# Exploring a minibinder's interface with an NTF2 family protein

The target is a nuclear transport factor 2 (NTF2) family protein from Bacteroidota.

Target sequence: MWLNGRSSTAPSGTKNSMPWMPSWRKSTNLPKTKNSVYFSAKRQYMETRLMIEAVLDIFIGADERDWDRCLRAFAPTVHLDYTSMAGGQPADLPAAAIVDAWKGFLPRFKATHHQLGNFTVSVKGEEAIVFFYGTATHYFPAGTGGNVWTVVGTYDAKLIQQDGRWKVSMLRLNLKYQDGNLALPELAGAAAS

Starting binder: MTDKERLEALAKEFDEKIKNAKNLPERSQIVSQASFRLMMEFGGTDLTKEVSELEKKFWRKIR

Structure prediction before any mutation:
Amino acid sequence: MWLNGRSSTAPSGTKNSMPWMPSWRKSTNLPKTKNSVYFSAKRQYMETRLMIEAVLDIFIGADERDWDRCLRAFAPTVHLDYTSMAGGQPADLPAAAIVDAWKGFLPRFKATHHQLGNFTVSVKGEEAIVFFYGTATHYFPAGTGGNVWTVVGTYDAKLIQQDGRWKVSMLRLNLKYQDGNLALPELAGAAAS
Amino acid sequence: MTDKERLEALAKEFDEKIKNAKNLPERSQIVSQASFRLMMEFGGTDLTKEVSELEKKFWRKIR
């Protein structure tokens, strides 16, 4: 009963017949605009995940002291704007300088934990903006004033594509508040000296 | 400007801000800001000892 279930006798060769992809999906028989919309949406969904992963690599890398993971997620030059917390001015810095500053600071704590969430992605041309929430918890057994310092805010990151990978070229912290032992950075730093 | 000159300028800036703070909560926020700015601007430099001493000086203002 060949009419049942296999009515397509494609006259063209099956040069792209793969086990996981029917040949009709590889064919040019489908309308180009419909196929283009489907592949563009699937491609954008996958690219969005990769953009979020680049942001995650920065903060997971820092918290795990995996500085190569952190550094690889940055573009070579980064517009850094932590002025909502630090004051001063935004700066365009080599990624290595940002990572070196973090490497000189974060390991003074026994643990650091950046919990990120509420990601949104806005793609504009070949760039994207990733907005997200961040809660940074710093732990050090200080003996006075409490053992935890928490920084709460939101972030904006700009993503660009370099060498087939999404890289963070701008990172802005928008501080909402700090809580806990505000002296913890000094107490942790003093114990290391 | 050299890194040492930038550090001295930052020290002067925050000495004035701390002196002019209106209450302990404001002074604590200014000192916290100074500590974080020292990290951001000097954390990877060869001025680690000078930065640590300046950070300790600022935090003593709120003990």
């Amino acid at each position: 009963m060949w009419l049942n279930g296999r009515s397509s006798t494609a006259p063209s060769g099956t040069k792209n017949s793969m086990p996981w992809m029917p040949s009709w999906r590889k064919s040019t028989n489908l309308p180009k605009t419909k196929n283009s919309v489907y592949f563009s949406a699937k491609r954008q969904y996958m690219e969005t995940r990769l953009m979020i992963e680049a942001v995650l690599d920065i903060f997971i890398g820092a918290d795990e002291r995996d500085w190569d993971r952190c550094l690889r997620a940055f573009a070579p030059t980064v517009h850094l704007d932590y002025t909502s917390m630090a004051g001063g001015q935004p700066a365009d810095l080599p990624a290595a300088a940002i990572v070196d500053a973090w490497k000189g600071f974060l390991p003074r704590f026994k643990a650091t934990h950046h919990q990120l969430g509420n990601f949104t992605v806005s793609v504009k041309g070949e760039e994207a903006i990733v907005f997200f929430y961040g809660t940074a918890t710093h732990y050090f057994p200080a003996g006075t004033g409490g053992n935890v310092w928490t920084v709460v805010g939101t972030y904006d990151a700009k993503l660009i594509q370099q060498d087939g990978r999404w890289k963070v070229s701008m990172l802005r912290l928008n501080l909402k508040y700090q809580d806990g032992n505000l002296a913890l950075p000094e107490l942790a730093g003093a114990a290391a000296s | 400007m050299t890194d040492k000159e930038r550090l001295e300028a930052l020290a002067k800036e925050f000495d004035e801000k701390i002196k002019n703070a209106k209450n302990l909560p404001e002074r604590s926020q200014i000192v916290s800001q100074a500590s974080f700015r020292l990290m951001m601007e000097f954390g990877g430099t060869d001025l680690t000892k000078e930065v640590s001493e300046l950070e300790k000086k600022f935090w003593r203002k709120i003990r």

All structures and binding effects here are computed predictions, not measurements.

## Helix 2 and the loop that follows

Q: The binder's loop residue Gly44 grazes target Asp100 and Ala101. Does G44A make a better or worse predicted binder?

A: A far worse one, so the starting design remains the incumbent. The variant cannot be placed reliably on the target, leaving the cost of one methyl group unexplained.

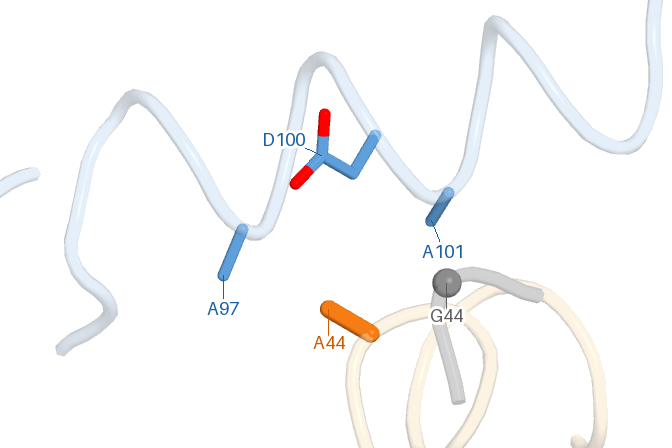
G44A near target Ala97, Asp100 and Ala101, with the old side chain gray, the new one orange and target residues blue. In every panel, a dashed line is a polar contact in that particular model; a bond that most other predictions lack is treated as absent in the text.

Q: Binder Ser28, in helix 2, has no steady target contact. Does S28T reduce predicted binding?

A: No, it increases it, and this variant becomes the incumbent. Thr28 rests against target Leu182, whose hydrophobic side chain probably suits threonine's extra methyl.

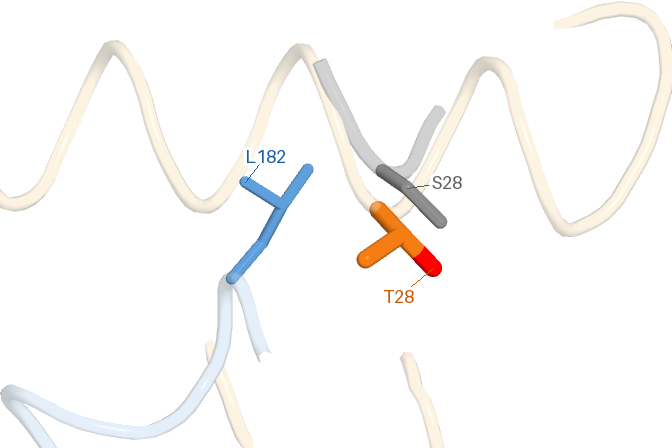
S28T beside target Leu182.

Q: Binder Met40 lies against target Leu80 and Tyr82, Glu41 brushes target Gly88, and Gly44 skims target Ala97, Asp100 and Ala101. Does M40L+E41D+G44L outperform the incumbent in modelled binding?

A: No, it underperforms badly. Leu44 meets target Ala97 and Asp100, and binder Arg37 gains a hydrogen bond to the target's Ala86 backbone. However, Leu40 loses target Leu80 and Asp41 has no steady partner. Shorter reach may contribute, though no replacement is isolated.

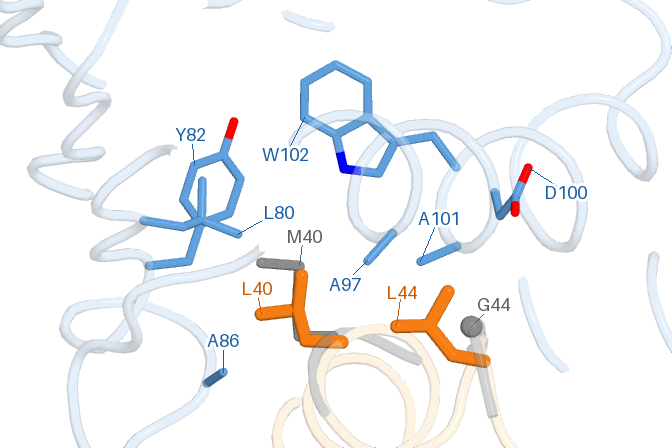
M40L and G44L with target Leu80, Tyr82, Ala97 and Asp100.

Q: Binder Gln33 hydrogen-bonds to the target's Met85 backbone and contacts Ala86, while the binder's terminal Arg63 forms a salt bridge with target Glu186. Does Q33L+R63Y gain or lose predicted affinity?

A: It loses a great deal, and no dependable complex emerges. Leucine's side chain cannot hydrogen-bond and tyrosine lacks positive charge, so either loss could matter.

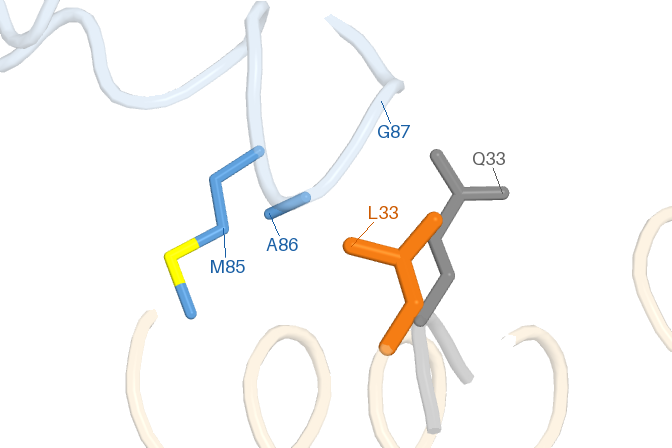
Q33L near target Met85, Ala86 and Gly87.

## The middle of helix 2 and its flanks

Q: Binder Phe36 contacts target Tyr82, Met85 and Ala86, Met39 contacts target Ala101 and Phe105, and Gly44 skims the helix around target Asp100. Is F36Y+M39W+G44Q a better or worse predicted binder?

A: Much worse. Tyr36 adds target Phe105, Trp39 trades target Ala101 for Arg108, and Gln44 meets target Asp100. Binder Ser32 gains a hydrogen bond to target Gln178, but Met40 leaves target Leu80 and Tyr82 for Ala101. The added bulk may displace helix 2 from its preferred packing.

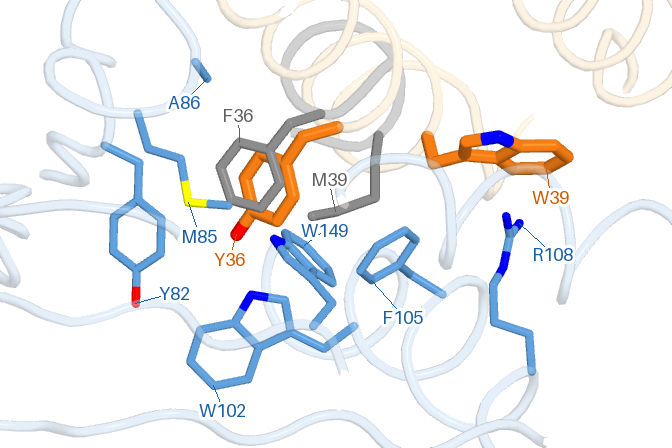
F36Y and M39W with target Tyr82, Met85, Phe105 and Arg108.

Q: Binder Ser32 touches target Leu182, while Ser35 has no steady partner. Does S32M+S35N reduce predicted binding?

A: Yes, sharply, and the binder's placement becomes uncertain. Methionine may be too long for position 32, but Asn35 could also be responsible.

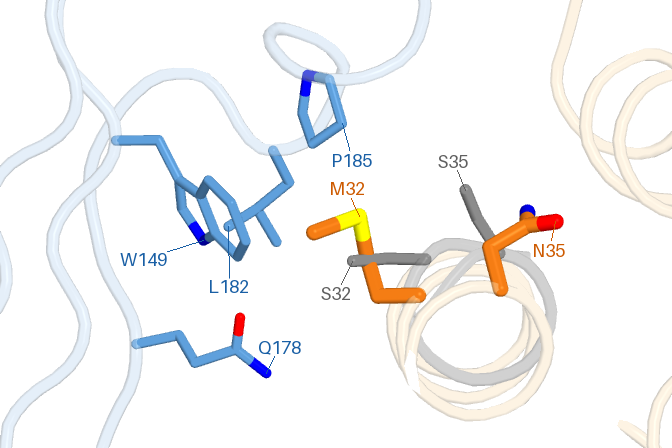
S32M and S35N near target Trp149, Gln178, Leu182 and Pro185.

Q: Binder Ser32 touches target Leu182, and loop residue Gly43 grazes target Asp100 and Ala101. Is S32I+G43M expected to bind better than the incumbent?

A: No, it falls far behind, with no trustworthy bound arrangement. Branched isoleucine may fit poorly, or the loop may need glycine's small size and backbone freedom at 43.

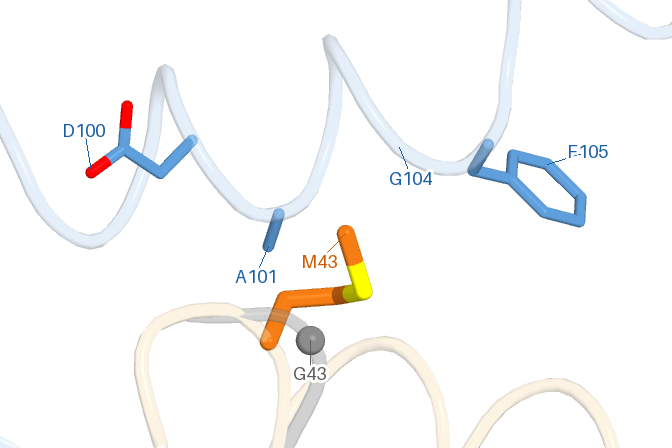
G43M, overlaid on the earlier design's pose, near target Asp100, Ala101, Gly104 and Phe105.

Q: Binder Gln33 hydrogen-bonds to the target's Met85 backbone, and Gly43 brushes target Asp100 and Ala101. Does Q33V+G43A gain or lose computed affinity?

A: It loses heavily, and its contacts cannot be read reliably. Valine, like leucine earlier, removes the hydrogen-bonding amide, a plausible cost, although alanine may also strain the loop.

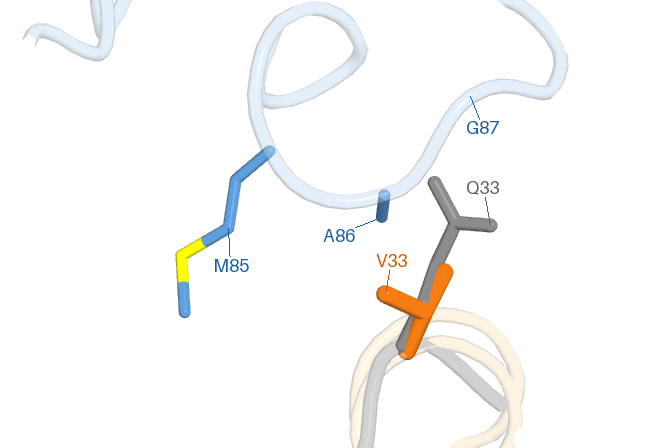
Q33V near target Met85, Ala86 and Gly87.

Q: Binder Gln29 grazes target Leu182, Phe36 contacts target Tyr82, Met85 and Ala86, and Glu41 brushes target Gly88. Does Q29E+F36M+E41I make a better or worse predicted binder?

A: A far worse one, with no settled position on the target. Charge and shape change together along helix 2, so the cause stays open.

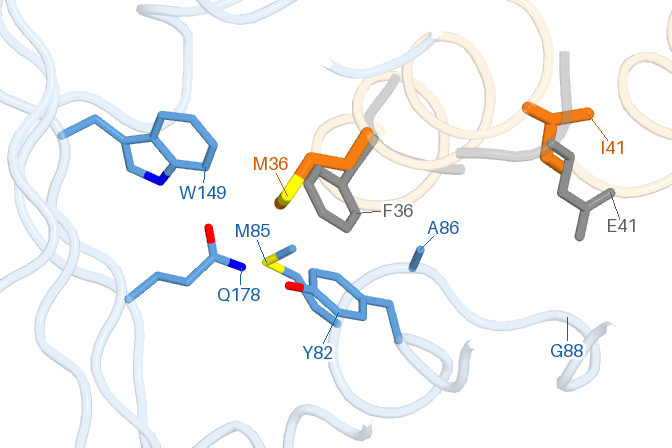
F36M and E41I with target Tyr82, Met85, Ala86 and Gly88.

## The interface rim and supporting helices

Q: Binder Ser35 lacks a steady contact, and Gly44 skims target Ala97, Asp100 and Ala101. Does S35T+G44S reduce predicted binding?

A: No, it increases it greatly, and both replacements join Thr28 in the incumbent. Ser44 settles against target Ala97, Thr35 brushes target Pro185, and Glu55 in binder helix 3 regains the starting design's salt bridge with target Arg108. Since alanine fares badly at 44, smallness alone is no explanation. Serine's hydroxyl may suit this loop, or Thr35 may supply the benefit.

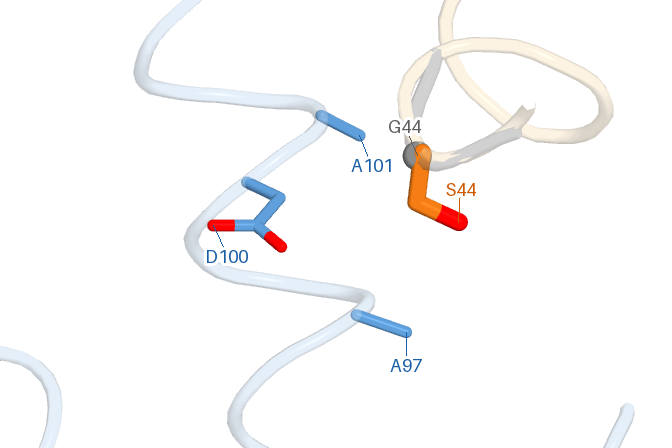
G44S near target Ala97, Asp100 and Ala101.

Q: Binder Asp15, in helix 1, has no steady target contact. Does D15T outperform the incumbent in predicted binding?

A: No, it underperforms. Thr15 also lacks a target partner, while binder Arg37 gains target Gly88 and binder Glu55 approaches target Glu186. Repulsion between these glutamates may hurt, but any link to position 15 is indirect.

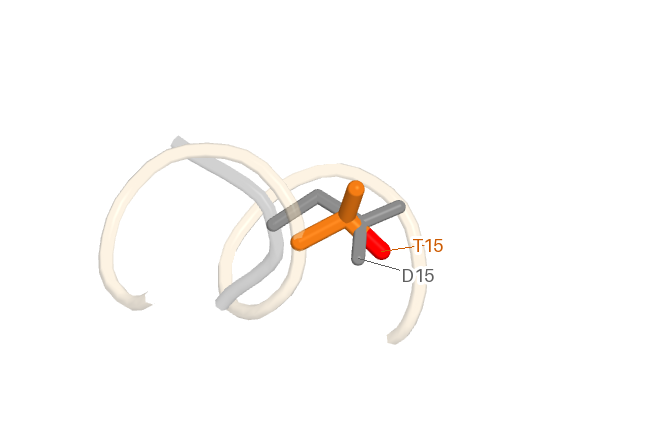
D15T, with no target residue close enough to draw.

Q: Binder Glu41 grazes target Gly88, and Ser44 rests on target Ala97. Does E41P+S44L gain or lose modelled affinity?

A: It loses substantially, yielding no credible complex. Proline, lacking a backbone amide hydrogen, may distort helix 2, and leucine may crowd the loop.

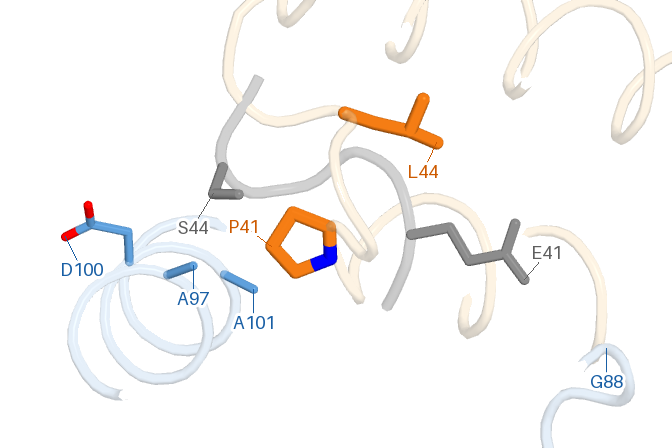
E41P and S44L with target Gly88, Ala97, Asp100 and Ala101.

## The contact face of helix 2 and its surroundings

Q: Binder Lys19, in helix 1, lacks a steady target contact, Ser32 now only brushes target Gln178 and Leu182, and Phe36 contacts target Tyr82, Met85 and Ala86. Is K19S+S32N+F36M a better or worse predicted binder?

A: A better one, and all three replacements enter the incumbent. Asn32 hydrogen-bonds to the target's Leu182 backbone. Met36 keeps target Met85 and Ala86 and exchanges Tyr82 for Phe105 and Trp149, while Ser19 stays unengaged. Binder Gln29 closes onto target Leu182, and Arg37 shifts from target Ala86 to Gly88.

Asparagine's longer polar reach and methionine's flexibility among aromatic rings plausibly help. Neither earns sole credit, and F36M also appears in an earlier, much poorer variant.

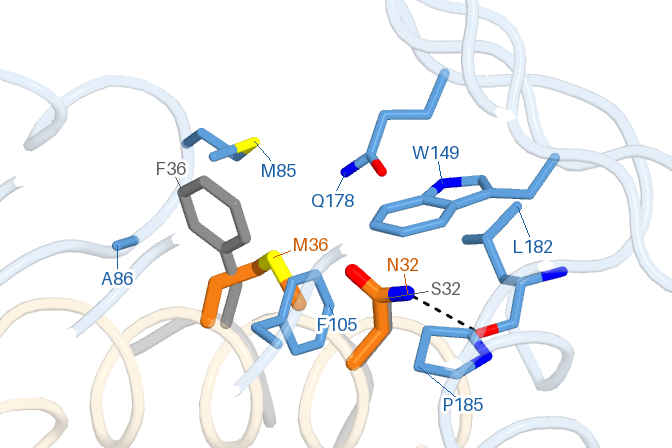
F36M and S32N with target Met85, Phe105, Trp149 and Leu182.

Q: Binder Met39 contacts target Ala101 and Phe105, Glu41 skims target Gly88 and Gln89, and Gly43 grazes target Asp100 and Ala101. Does M39L+E41N+G43F reduce predicted binding?

A: Yes, severely. Leu39 keeps both partners, Asn41 has none, and Phe43 presses against target Asp100, Ala101 and Gly104. Binder Arg37 gains a hydrogen bond to the target's Ala86 backbone, but Ser44 loses target Ala97. The ring may lever the loop away despite adding contacts of its own.

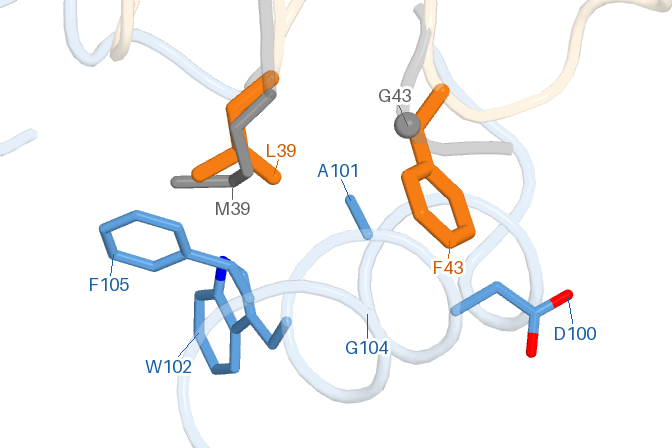
M39L and G43F near target Asp100, Ala101, Gly104 and Phe105.

Q: Binder Thr35 brushes target Phe105 and Pro185, and Met39 lies against target Ala101 and Phe105. Does T35L+M39E outperform the incumbent in computed binding?

A: No, it trails by a wide margin, and its placement is unresolved. Burying glutamate's charge against a hydrophobic patch is probably costly, and Leu35 may add crowding.

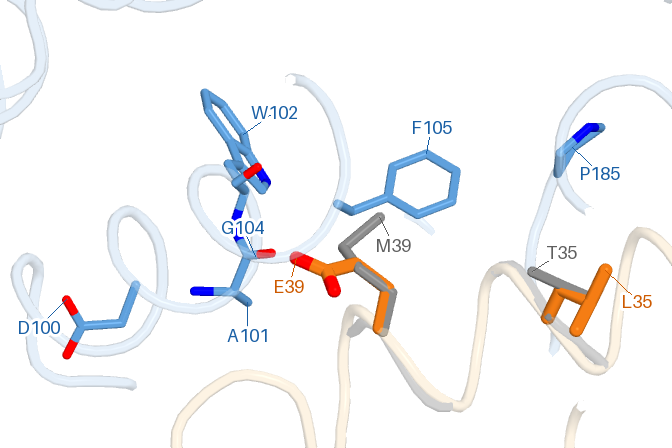
M39E and T35L, overlaid on the earlier design's pose, near target Ala101, Phe105 and Pro185.

Q: Binder Met36 nestles among target Met85, Ala86, Phe105 and Trp149, Arg37 lies along target Gly87 and Gly88, and Ser44 touches target Ala97. Does M36W+R37L+S44R gain or lose predicted affinity?

A: It loses greatly, with no reliable complex to inspect. Tryptophan and arginine may overfill their sites, though the loss of Arg37 could matter too.

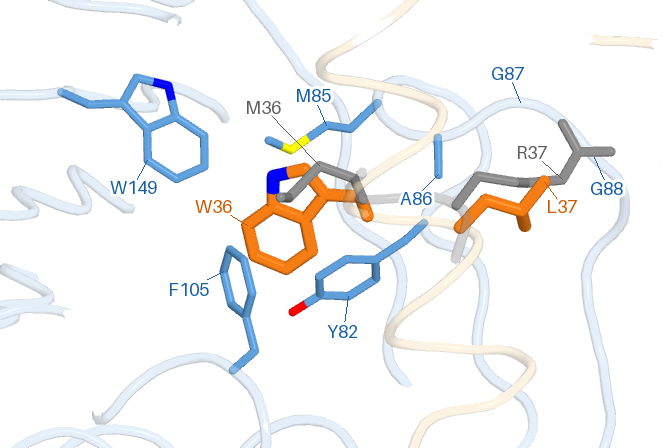
M36W and R37L with target Met85, Gly87, Gly88, Phe105 and Trp149.

## The whole interface

The best design carries K19S+S28T+S32N+S35T+F36M+G44S and is predicted to bind far better than the start.

Final sequence: MTDKERLEALAKEFDEKISNAKNLPERTQIVNQATMRLMMEFGSTDLTKEVSELEKKFWRKIR

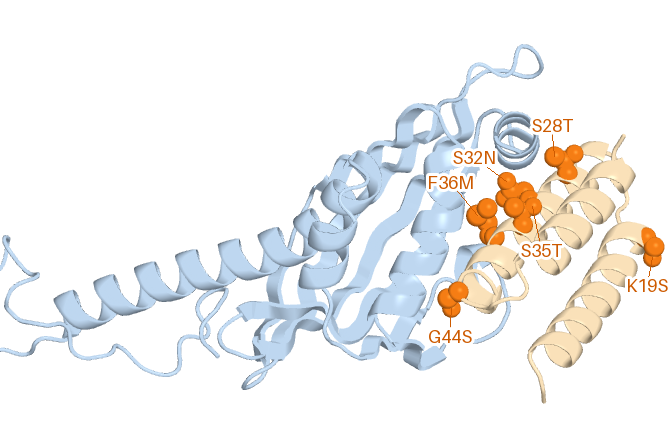
The final complex, with the target pale blue, the binder pale orange and side chains that differ from the start as orange spheres.

The predictions favor a binder whose helix 2 has a flexible hydrophobic center, with Met36, Met39 and Met40 covering target Tyr82, Met85, Ala86, Ala101, Phe105 and Trp149. Beside it, they favor amides at binder positions 32 and 33 that hydrogen-bond to the target backbone, and Thr28 against target Leu182, the only gain traced to a single replacement. Thr35 and Ser44 are favored as a pair, with glycine kept at 43. Binder Trp59 contacts target Ala183 and Glu186, while Glu55 and Arg63 complement the charges of target Arg108 and Glu186, though none of these three is tested alone.

The predictions disfavor alanine at binder position 44 and threonine at 15. On the less certain evidence of combined replacements, they also disfavor bulky residues at 43 or 44, hydrophobic ones at 32 or 33, larger aromatics at 36 or 39, negative charge at 39 and proline in helix 2.